Interviewer: The target is a DivIVA domain-containing protein from Catenulispora, with this sequence: MDMADETARDLADWLLQEHARLPKRRYGSRRYVATDVIAFVGEVAARLYRGDLPETSWVRTTRFRTTTDLHSGYRMQPADELLSELQGRLAVARGGTDLAPGATTMIMRTERAGFRTTRNGGYDFQEVDMFLDQVIETLSQGQRPGAVPTFTRSRRGYATRDVDAFAEELRAYGSADPDYMSGP

The starting nanobody, numbered sequentially along its chain, is: QVQLVESGGGSVQAGGSLRLSCAASGTIYSLGAMGWFRQAPGKEREGVAALNRFDGSTYYADSVKGRFTVSLDNAKNTVYLQMNSLKPEDTALYYCAAKRFLASDLLDPRIYSYWGQGTQVTVSA

The two are predicted to dock like this:
């Protein structure tokens, strides 16, 4: 067993331990369907035990069904935090760059942006989608997001207020420098 | 990237059934939505049925509700369109489509990035 296989095995052990500690609920707020989370964690662990390091993009784009019914489900915030930590550890194990604080959270948020569409004047669908692709690529490489482009307007497009709100959130993330924004 | 290949088209009499298949390959885990679209000669491409892969929600054009069902294979490599009670106006070239990022109107063909080559469905009176 070489050192790469030991690293993958250690990551699998960590993942299974953390998964076992995730809080579950049977009612109340919206939750991830437990069987979806279990299946995903199991697949990741199985690959890791074989010495196969999954692509971070696969983990980042994974989606779970949600429920509000009387079924067992994982609380979403702790599960999302585990997935974010898994992405970071995978990036290191694969020889990638450690991500900046909050980068994995922003990447997951970008994947799930989900803008409304309009027929009354919006931003071009393809230009916006290309921009979101670039944001994820840039953040995945440990870089700060670039400038938000001016999108072409079209009769059918993404609602400008949704895209503009996301762009403002991205700018706020990009301007947050721990040294410059020091405190409390 | 993503490759989509449709199959299962053909000719049927009105009232008949067909099941279309869309085999996806490549980075399919990054897809947020998949759907079925159709285009009759001289008409614009229109949404038929779509599936949100995040929460499993399905969406249907009013003209096909109750007759068509979209579903995802458990292996997550194939999306199906079960078409029952077919009518002559269902005659069209049917396309499978997919996109990475979710949007609010999954039946709008203009939002989709990946497309198959299409499969012909013909419904005779």
């Amino acid at each position: 067993m070489d050192m790469a296989d030991e690293t993958a095995r250690d990551l699998a052990d960590w993942l299974l331990q953390e998964h076992a500690r995730l809080p579950k609920r049977r009612y109340g707020s919206r939750r991830y369907v437990a069987t979806d989370v279990i299946a995903f964690v199991g697949e990741v662990a199985a690959r890791l035990y074989r010495g196969d390091l999954p692509e971070t993009s696969w983990v980042r784009t994974t989606r779970f069904r949600t429920t509000t019914d009387l079924h067992s489900g994982y609380r979403m915030q702790p599960a999302d935090e585990l997935l974010s930590e898994l992405q970071g550890r995978l990036a290191v194990a694969r020889g990638g760059t450690d991500l900046a604080p909050g980068a994995t959270t922003m990447i997951m948020r970008t994947e799930r942006a989900g803008f409304r569409t309009t027929r009354n004047g919006g931003y071009d669908f393809q230009e916006v989608d290309m921009f979101l692709d670039q944001v994820i690529e840039t953040l995945s490489q440990g870089q700060r997001p670039g400038a938000v482009p001016t999108f072409t307007r079209s009769r059918r497009g993404y609602a400008t207020r949704d895209v503009d709100a996301f762009a403002e959130e991205l700018r706020a993330y990009g301007s947050a420098d721990p040294d410059y924004m020091s405190g409390p | 990237q993503v490759q989509l290949v449709e199959s299962g088209g053909g000719s049927v009499q009105a009232g008949g059934s067909l099941r279309l298949s869309c085999a996806a390959s490549g980075t399919i885990y990054s897809l947020g939505a998949m759907g079925w679209f159709r285009q009759a000669p001289g008409k614009e491409r229109e949404g038929v049925a779509a599936l949100n892969r995040f929460d499993g929600s399905t969406y249907y054009a009013d003209s096909v509700k109750g007759r068509f069902t979209v579903s995802l294979d458990n292996a997550k490599n194939t999306v199906y369109l079960q078409m029952n009670s077919l009518k002559p106006e269902d005659t069209a070239l049917y396309y499978c489509a997919a996109k990475r990022f979710l949007a609010s109107d999954l039946l709008d063909p203009r939002i989709y990035s990946y497309w198959g080559q299409g499969t012909q469905v013909t419904v005779s009176a």

Designer: All structures and outcomes here are computed predictions, not experimental measurements.

Interviewer: If we change the binder's phenylalanine 101 to isoleucine and aspartate 105 to lysine, should we expect improvement?

Designer: No, expect a steep decline. In CDR3, Phe101 rests against the target's helical residues Glu111, Asp129, Leu132, Asp133 and Ile136, while Asp105 only grazes target Thr117. The mutant cannot be placed reliably on the target. Losing the aromatic ring is a plausible cause, but the charge reversal may contribute. The starting design remains our template.

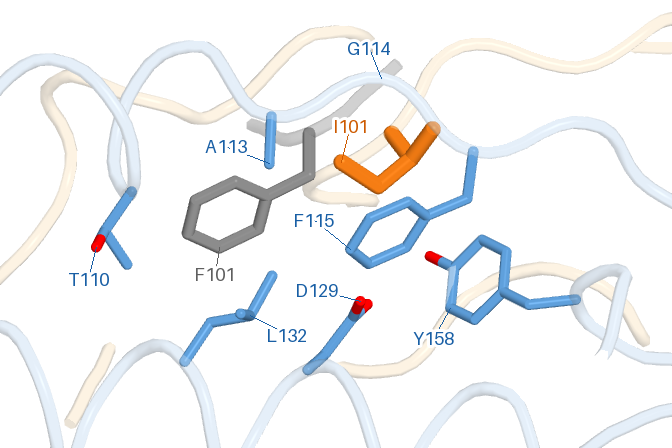
Phenylalanine 101 to isoleucine near target Asp129 and Leu132, with the old side chain gray, the new one orange and target residues blue. Throughout, dashed lines are the polar contacts of just the one model drawn; the discussion ignores those that don't recur across predictions.

Interviewer: Does phenylalanine 101 to tyrosine damage binding?

Designer: It doesn't; predicted binding improves. The ring still lies against target Glu111, Asp129, Leu132 and Ile136, and the residue now hydrogen-bonds to the side chain and backbone of target Asp133. Tyrosine's hydroxyl probably suits this partly greasy, partly acidic surface. This becomes the template.

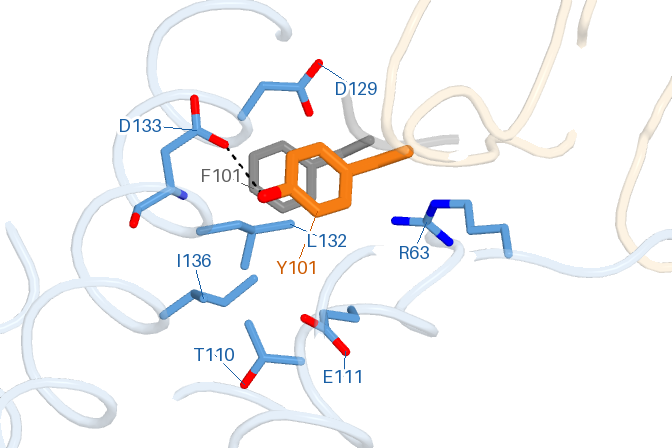
Phenylalanine 101 to tyrosine, with target Leu132, Asp133 and Ile136.

Interviewer: What do phenylalanine 54 to tryptophan, serine 104 to asparagine and arginine 110 to glutamate do to the strength of the complex?

Designer: They are predicted to strengthen it. In CDR3, Glu110 replaces a like-charge encounter with target Arg156 by a salt bridge. In CDR2, residue 54 trades contacts with target Arg63 and Thr66 for packing against Arg112. Binder Asn104 keeps serine's hydrogen bonds to target Thr117 but loses the backbone bond to Phe115. The charge reversal is an appealing explanation, though this round doesn't isolate it. All three mutations carry forward.

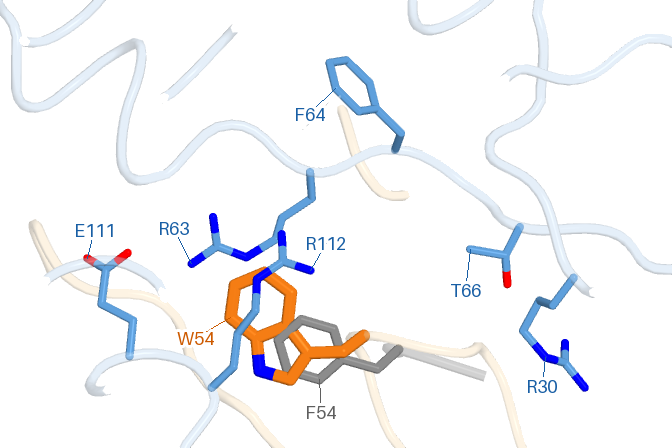
Phenylalanine 54 to tryptophan, with target Arg63, Thr66 and Arg112.

Interviewer: Is lysine 99 to valine an upgrade over the template?

Designer: No, it's a large predicted downgrade. Lys99 in CDR3 forms a salt bridge with target Asp129 and a hydrogen bond to Tyr158. Valine still touches that tyrosine but makes neither polar interaction, and binder Leu102 loses its backbone bond to target Phe115. The site appears to need lysine's reach and charge, so Lys99 stays.

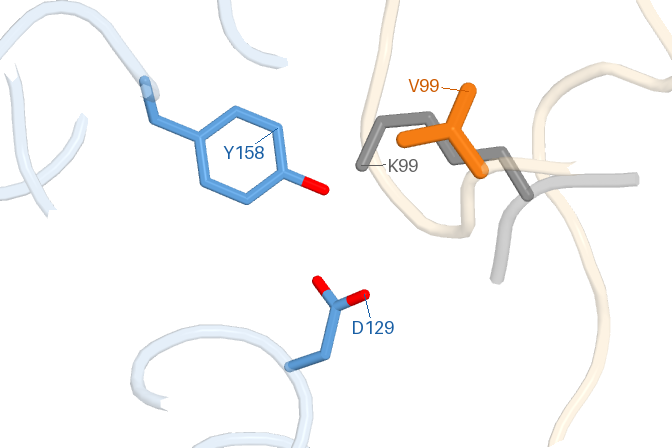
Lysine 99 to valine, with target Asp129 and Tyr158.

Interviewer: Should we expect improvement from serine 30 to isoleucine, leucine 102 to proline and alanine 103 to proline?

Designer: No, expect a sharp decline. Binder Leu102 bonds backbone to backbone with target Ala113 and Phe115, while Ser30 in CDR1 and Ala103 in CDR3 make only glancing contact. Afterwards, none of the mutated residues holds a lasting contact, and the binder shifts. Proline lacks an amide hydrogen and restricts the backbone, so it probably disrupts pairing with the target strand. The template stands.

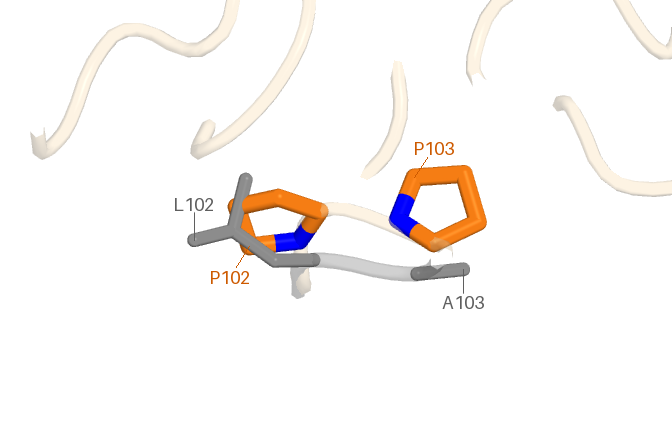
Leucine 102 to proline and alanine 103 to proline, with the old binder laid onto the new pose.

Interviewer: Assess whether tyrosine 29 to aspartate with asparagine 104 to alanine damages binding.

Designer: It does; predicted binding suffers. Binder Ala104 still touches target Arg116 and gains a backbone bond to Phe115, but gives up the hydrogen bonds to Thr117. In CDR1, Asp29 settles against target Thr61, which the tyrosine only brushes. Releasing Thr117 may outweigh the gains, though the mutations aren't separated. Neither is kept.

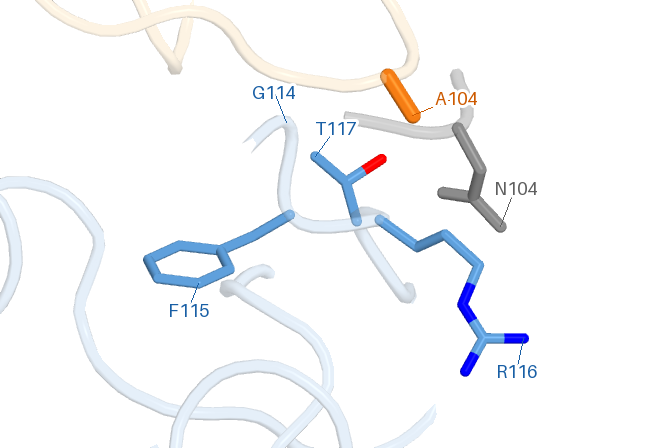
Asparagine 104 to alanine, with target Phe115, Arg116 and Thr117.

Interviewer: What do isoleucine 28 to phenylalanine and asparagine 104 to tyrosine do to the complex?

Designer: They strengthen it, by prediction. Binder Tyr104 lies along target Gly114 and Arg116 and pairs its backbone with Phe115 and Thr117, whereas asparagine bonds only to Thr117. Binder Leu102 and Ala103 also gain packing against target Gly114 and Tyr158, respectively. Residue 28 in CDR1 remains at the fringe, so a closer fit along the strand is the likelier explanation. Both mutations join the template.

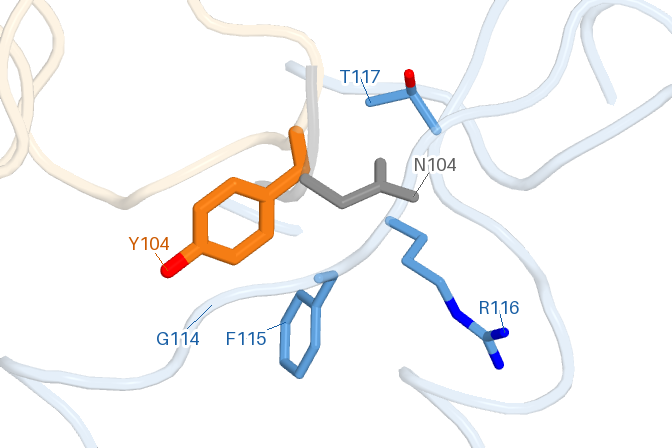
Asparagine 104 to tyrosine, with target Gly114 through Thr117.

Interviewer: Is aspartate 108 to methionine an upgrade?

Designer: No, it's a major downgrade in the predictions. Asp108 in CDR3 forms salt bridges with the target's loop residues Arg119 and Arg156. Methionine leans on target Thr117, Phe125 and Arg156 instead, but that packing apparently cannot replace a negative charge between arginines. Asp108 stays.

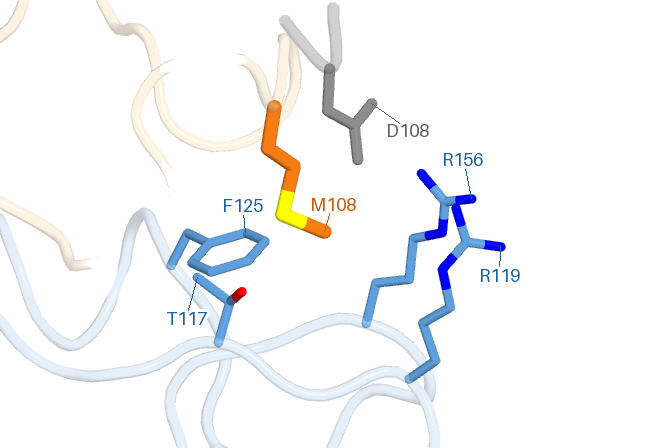
Aspartate 108 to methionine, with target Arg119, Phe125 and Arg156.

Interviewer: If we introduce serine 30 to threonine, arginine 100 to histidine and glutamate 110 to arginine, should the binder improve?

Designer: No, expect a large decline. Binder Thr30 touches target Thr61 just as serine does. But binder His100 loses arginine's salt bridge to target Asp133, and binder Arg110 puts positive charge beside target Arg155 and Arg156 in place of a salt bridge. Either electrostatic change could explain the result. The template is unchanged.

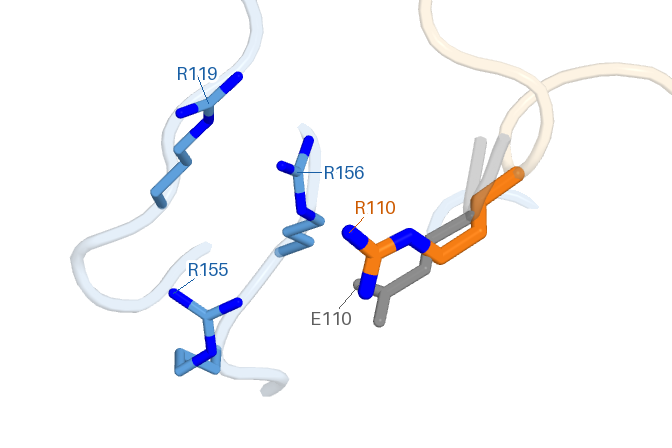
Glutamate 110 to arginine, with target Arg119, Arg155 and Arg156.

Interviewer: Does leucine 102 to methionine damage binding?

Designer: It does; modelled binding suffers badly. Leucine sits against target Gly114 and bonds to the Phe115 backbone, whereas methionine only skims them. Binder Tyr104 loses its own contacts with those residues too. Leucine's branched shape may help seat the loop for backbone pairing, and it stays.

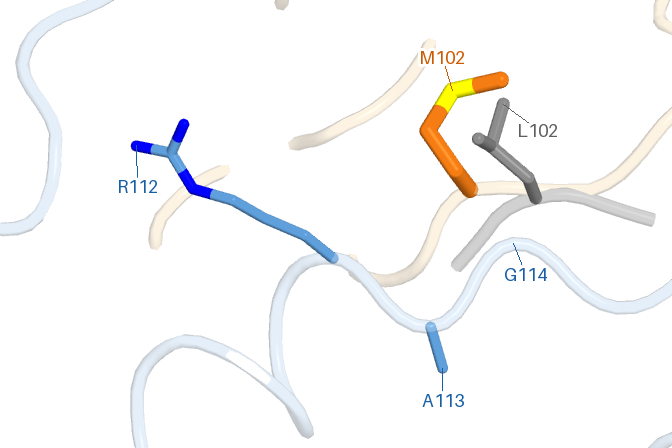
Leucine 102 to methionine, with target Arg112, Ala113 and Gly114.

Interviewer: What do leucine 102 to tryptophan and aspartate 108 to glutamate do to the complex?

Designer: They are predicted to weaken it greatly. Binder Glu108 preserves the salt bridges to target Arg119 and Arg156. Binder Trp102 still touches target Gly114 but loses the backbone bond to Phe115, and binder Tyr104 loses a hydrogen bond to target Thr117. That suggests the bulky ring disturbs strand pairing, although the longer acid may also cost something. Neither is kept.

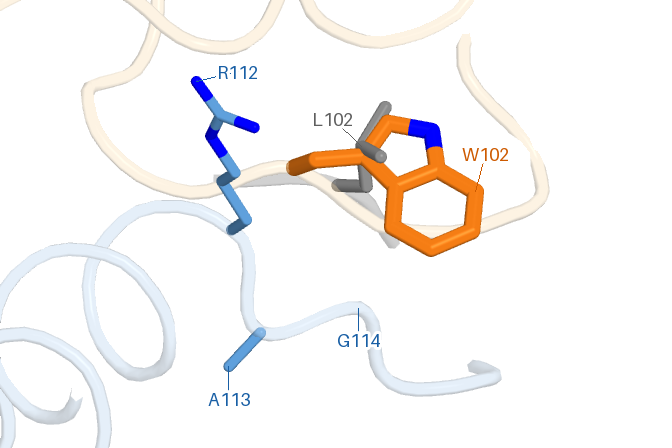
Leucine 102 to tryptophan, with target Arg112, Ala113 and Gly114.

Interviewer: Is combining leucine 102 to methionine, glutamate 110 to glutamine and isoleucine 111 to methionine an upgrade?

Designer: No, it's a predicted downgrade. Binder Met102 again sits loosely on the strand. Binder Gln110 exchanges the salt bridge to target Arg156 for contacts with Phe125 and Gln126, and binder Met111 keeps target Phe125 while adding Thr117. The decline is smaller than with Met102 alone, so the added contacts may partly compensate. The template stands.

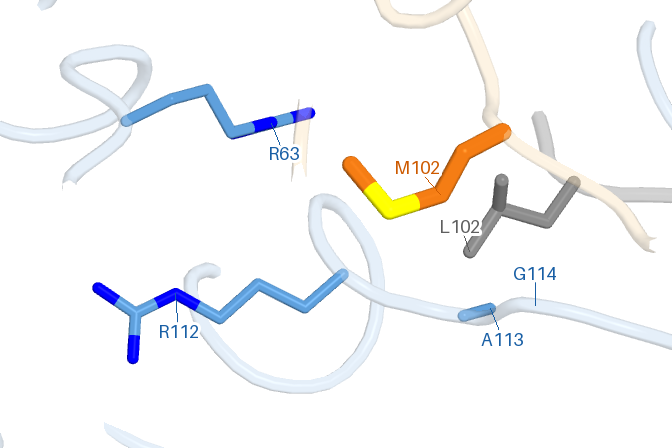
Leucine 102 to methionine, with target Arg63 and Arg112 through Gly114.

Interviewer: Should we expect improvement from phenylalanine 28 to leucine and tyrosine 104 to leucine?

Designer: No, expect a steep decline. Binder Leu28 engages target Arg60 and Thr61 more closely than phenylalanine does. However, binder Leu104, while holding target Phe115 and Arg116, lets go of Gly114 and Thr117, and binder Leu102 loses its backbone bond to the strand. The CDR3 losses probably dominate. Neither mutation carries forward.

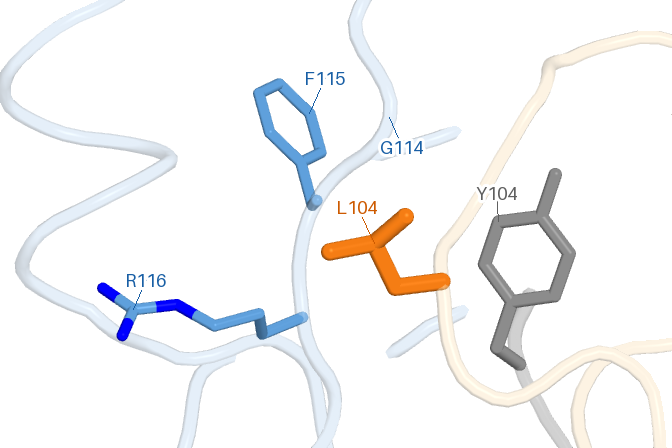
Tyrosine 104 to leucine, with target Gly114, Phe115 and Arg116.

Interviewer: Assess whether tyrosine 29 to serine, arginine 53 to phenylalanine and isoleucine 111 to phenylalanine damage binding.

Designer: They do; predicted binding suffers heavily. Binder Ser29 picks up faint contacts, and Phe53 in CDR2 rests on target Arg63, which the arginine only grazes. Binder residue 111 moves from target Phe125 to Tyr158, while binder Ala103 loses that same tyrosine and Leu102 and Tyr104 lose strand contacts. The larger Phe111 may crowd CDR3, but this round can't assign blame. We keep the template.

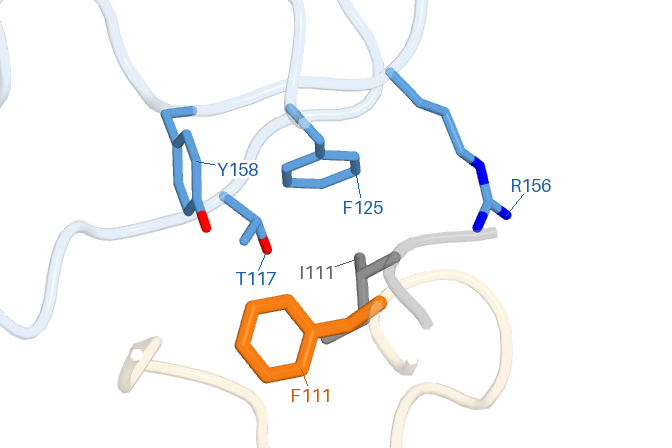
Isoleucine 111 to phenylalanine, with target Phe125 and Tyr158.

Interviewer: What do tryptophan 54 to isoleucine and tyrosine 101 to serine do to the complex?

Designer: They are expected to weaken it severely. Binder Trp54 covers target Arg63, Glu111 and Arg112, and binder Tyr101 lies on the target helix from Asp129 to Ile136. The mutant has no dependable placement, so there are no new contacts to interpret. Removing both rings probably strips away too much packing surface. Neither mutation is kept.

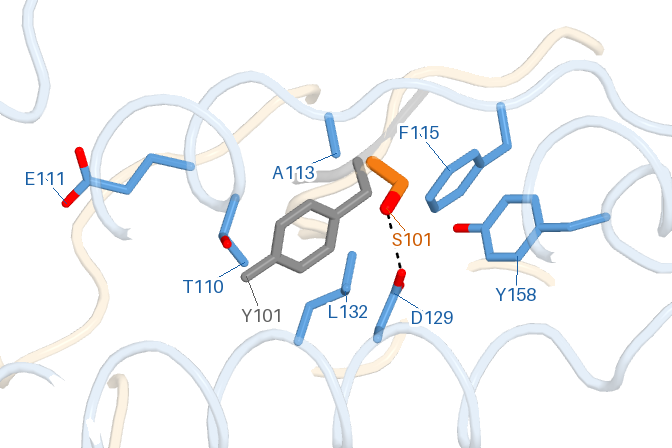
Tyrosine 101 to serine, with target Glu111, Asp129 and Leu132.

Interviewer: Which design is best overall?

Designer: The template from round seven, predicted to bind far better than the start, with a confidently modelled interface. It carries isoleucine 28 to phenylalanine, phenylalanine 54 to tryptophan, phenylalanine 101 to tyrosine, serine 104 to tyrosine and arginine 110 to glutamate.

Its sequence is: QVQLVESGGGSVQAGGSLRLSCAASGTFYSLGAMGWFRQAPGKEREGVAALNRWDGSTYYADSVKGRFTVSLDNAKNTVYLQMNSLKPEDTALYYCAAKRYLAYDLLDPEIYSYWGQGTQVTVSA

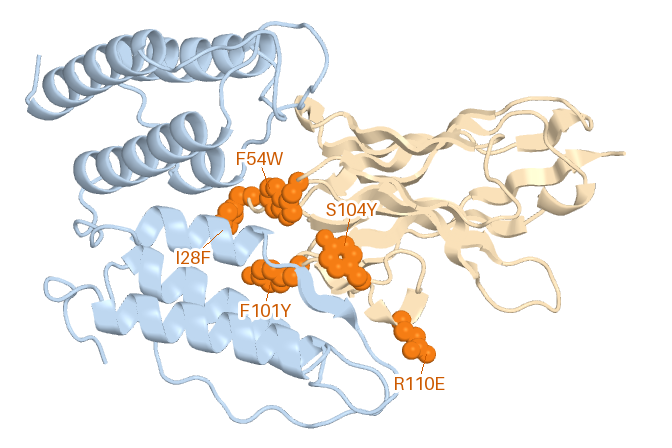
The final complex, with the target pale blue, the binder pale orange and side chains that differ from the start as orange spheres.

Interviewer: What does this target want from a binder?

Designer: The predictions favor an interface carried mainly by CDR3. Single mutations give the clearest preferences: tyrosine at 101 to pack and hydrogen-bond around target Asp133, lysine at 99 for target Asp129 and Tyr158, leucine at 102 beside the target strand, and aspartate at 108 for target Arg119 and Arg156.

Less directly, the combined mutations favor tyrosine at 104 along target Gly114 through Thr117, arginine at 100 for target Asp133, glutamate at 110 for target Arg156, and isoleucine at 111 against target Phe125. Trp54 in CDR2 adds packing, while CDR1 looks peripheral.

They argue against removing the rings at binder positions 101 and 104, putting prolines in the strand-pairing stretch, trading salt bridges for hydrophobic contact, or placing positive charge near target Arg156. Even a mild swap, such as methionine for the binder's Leu102, is disfavored when the modelled backbone loosens from the target strand.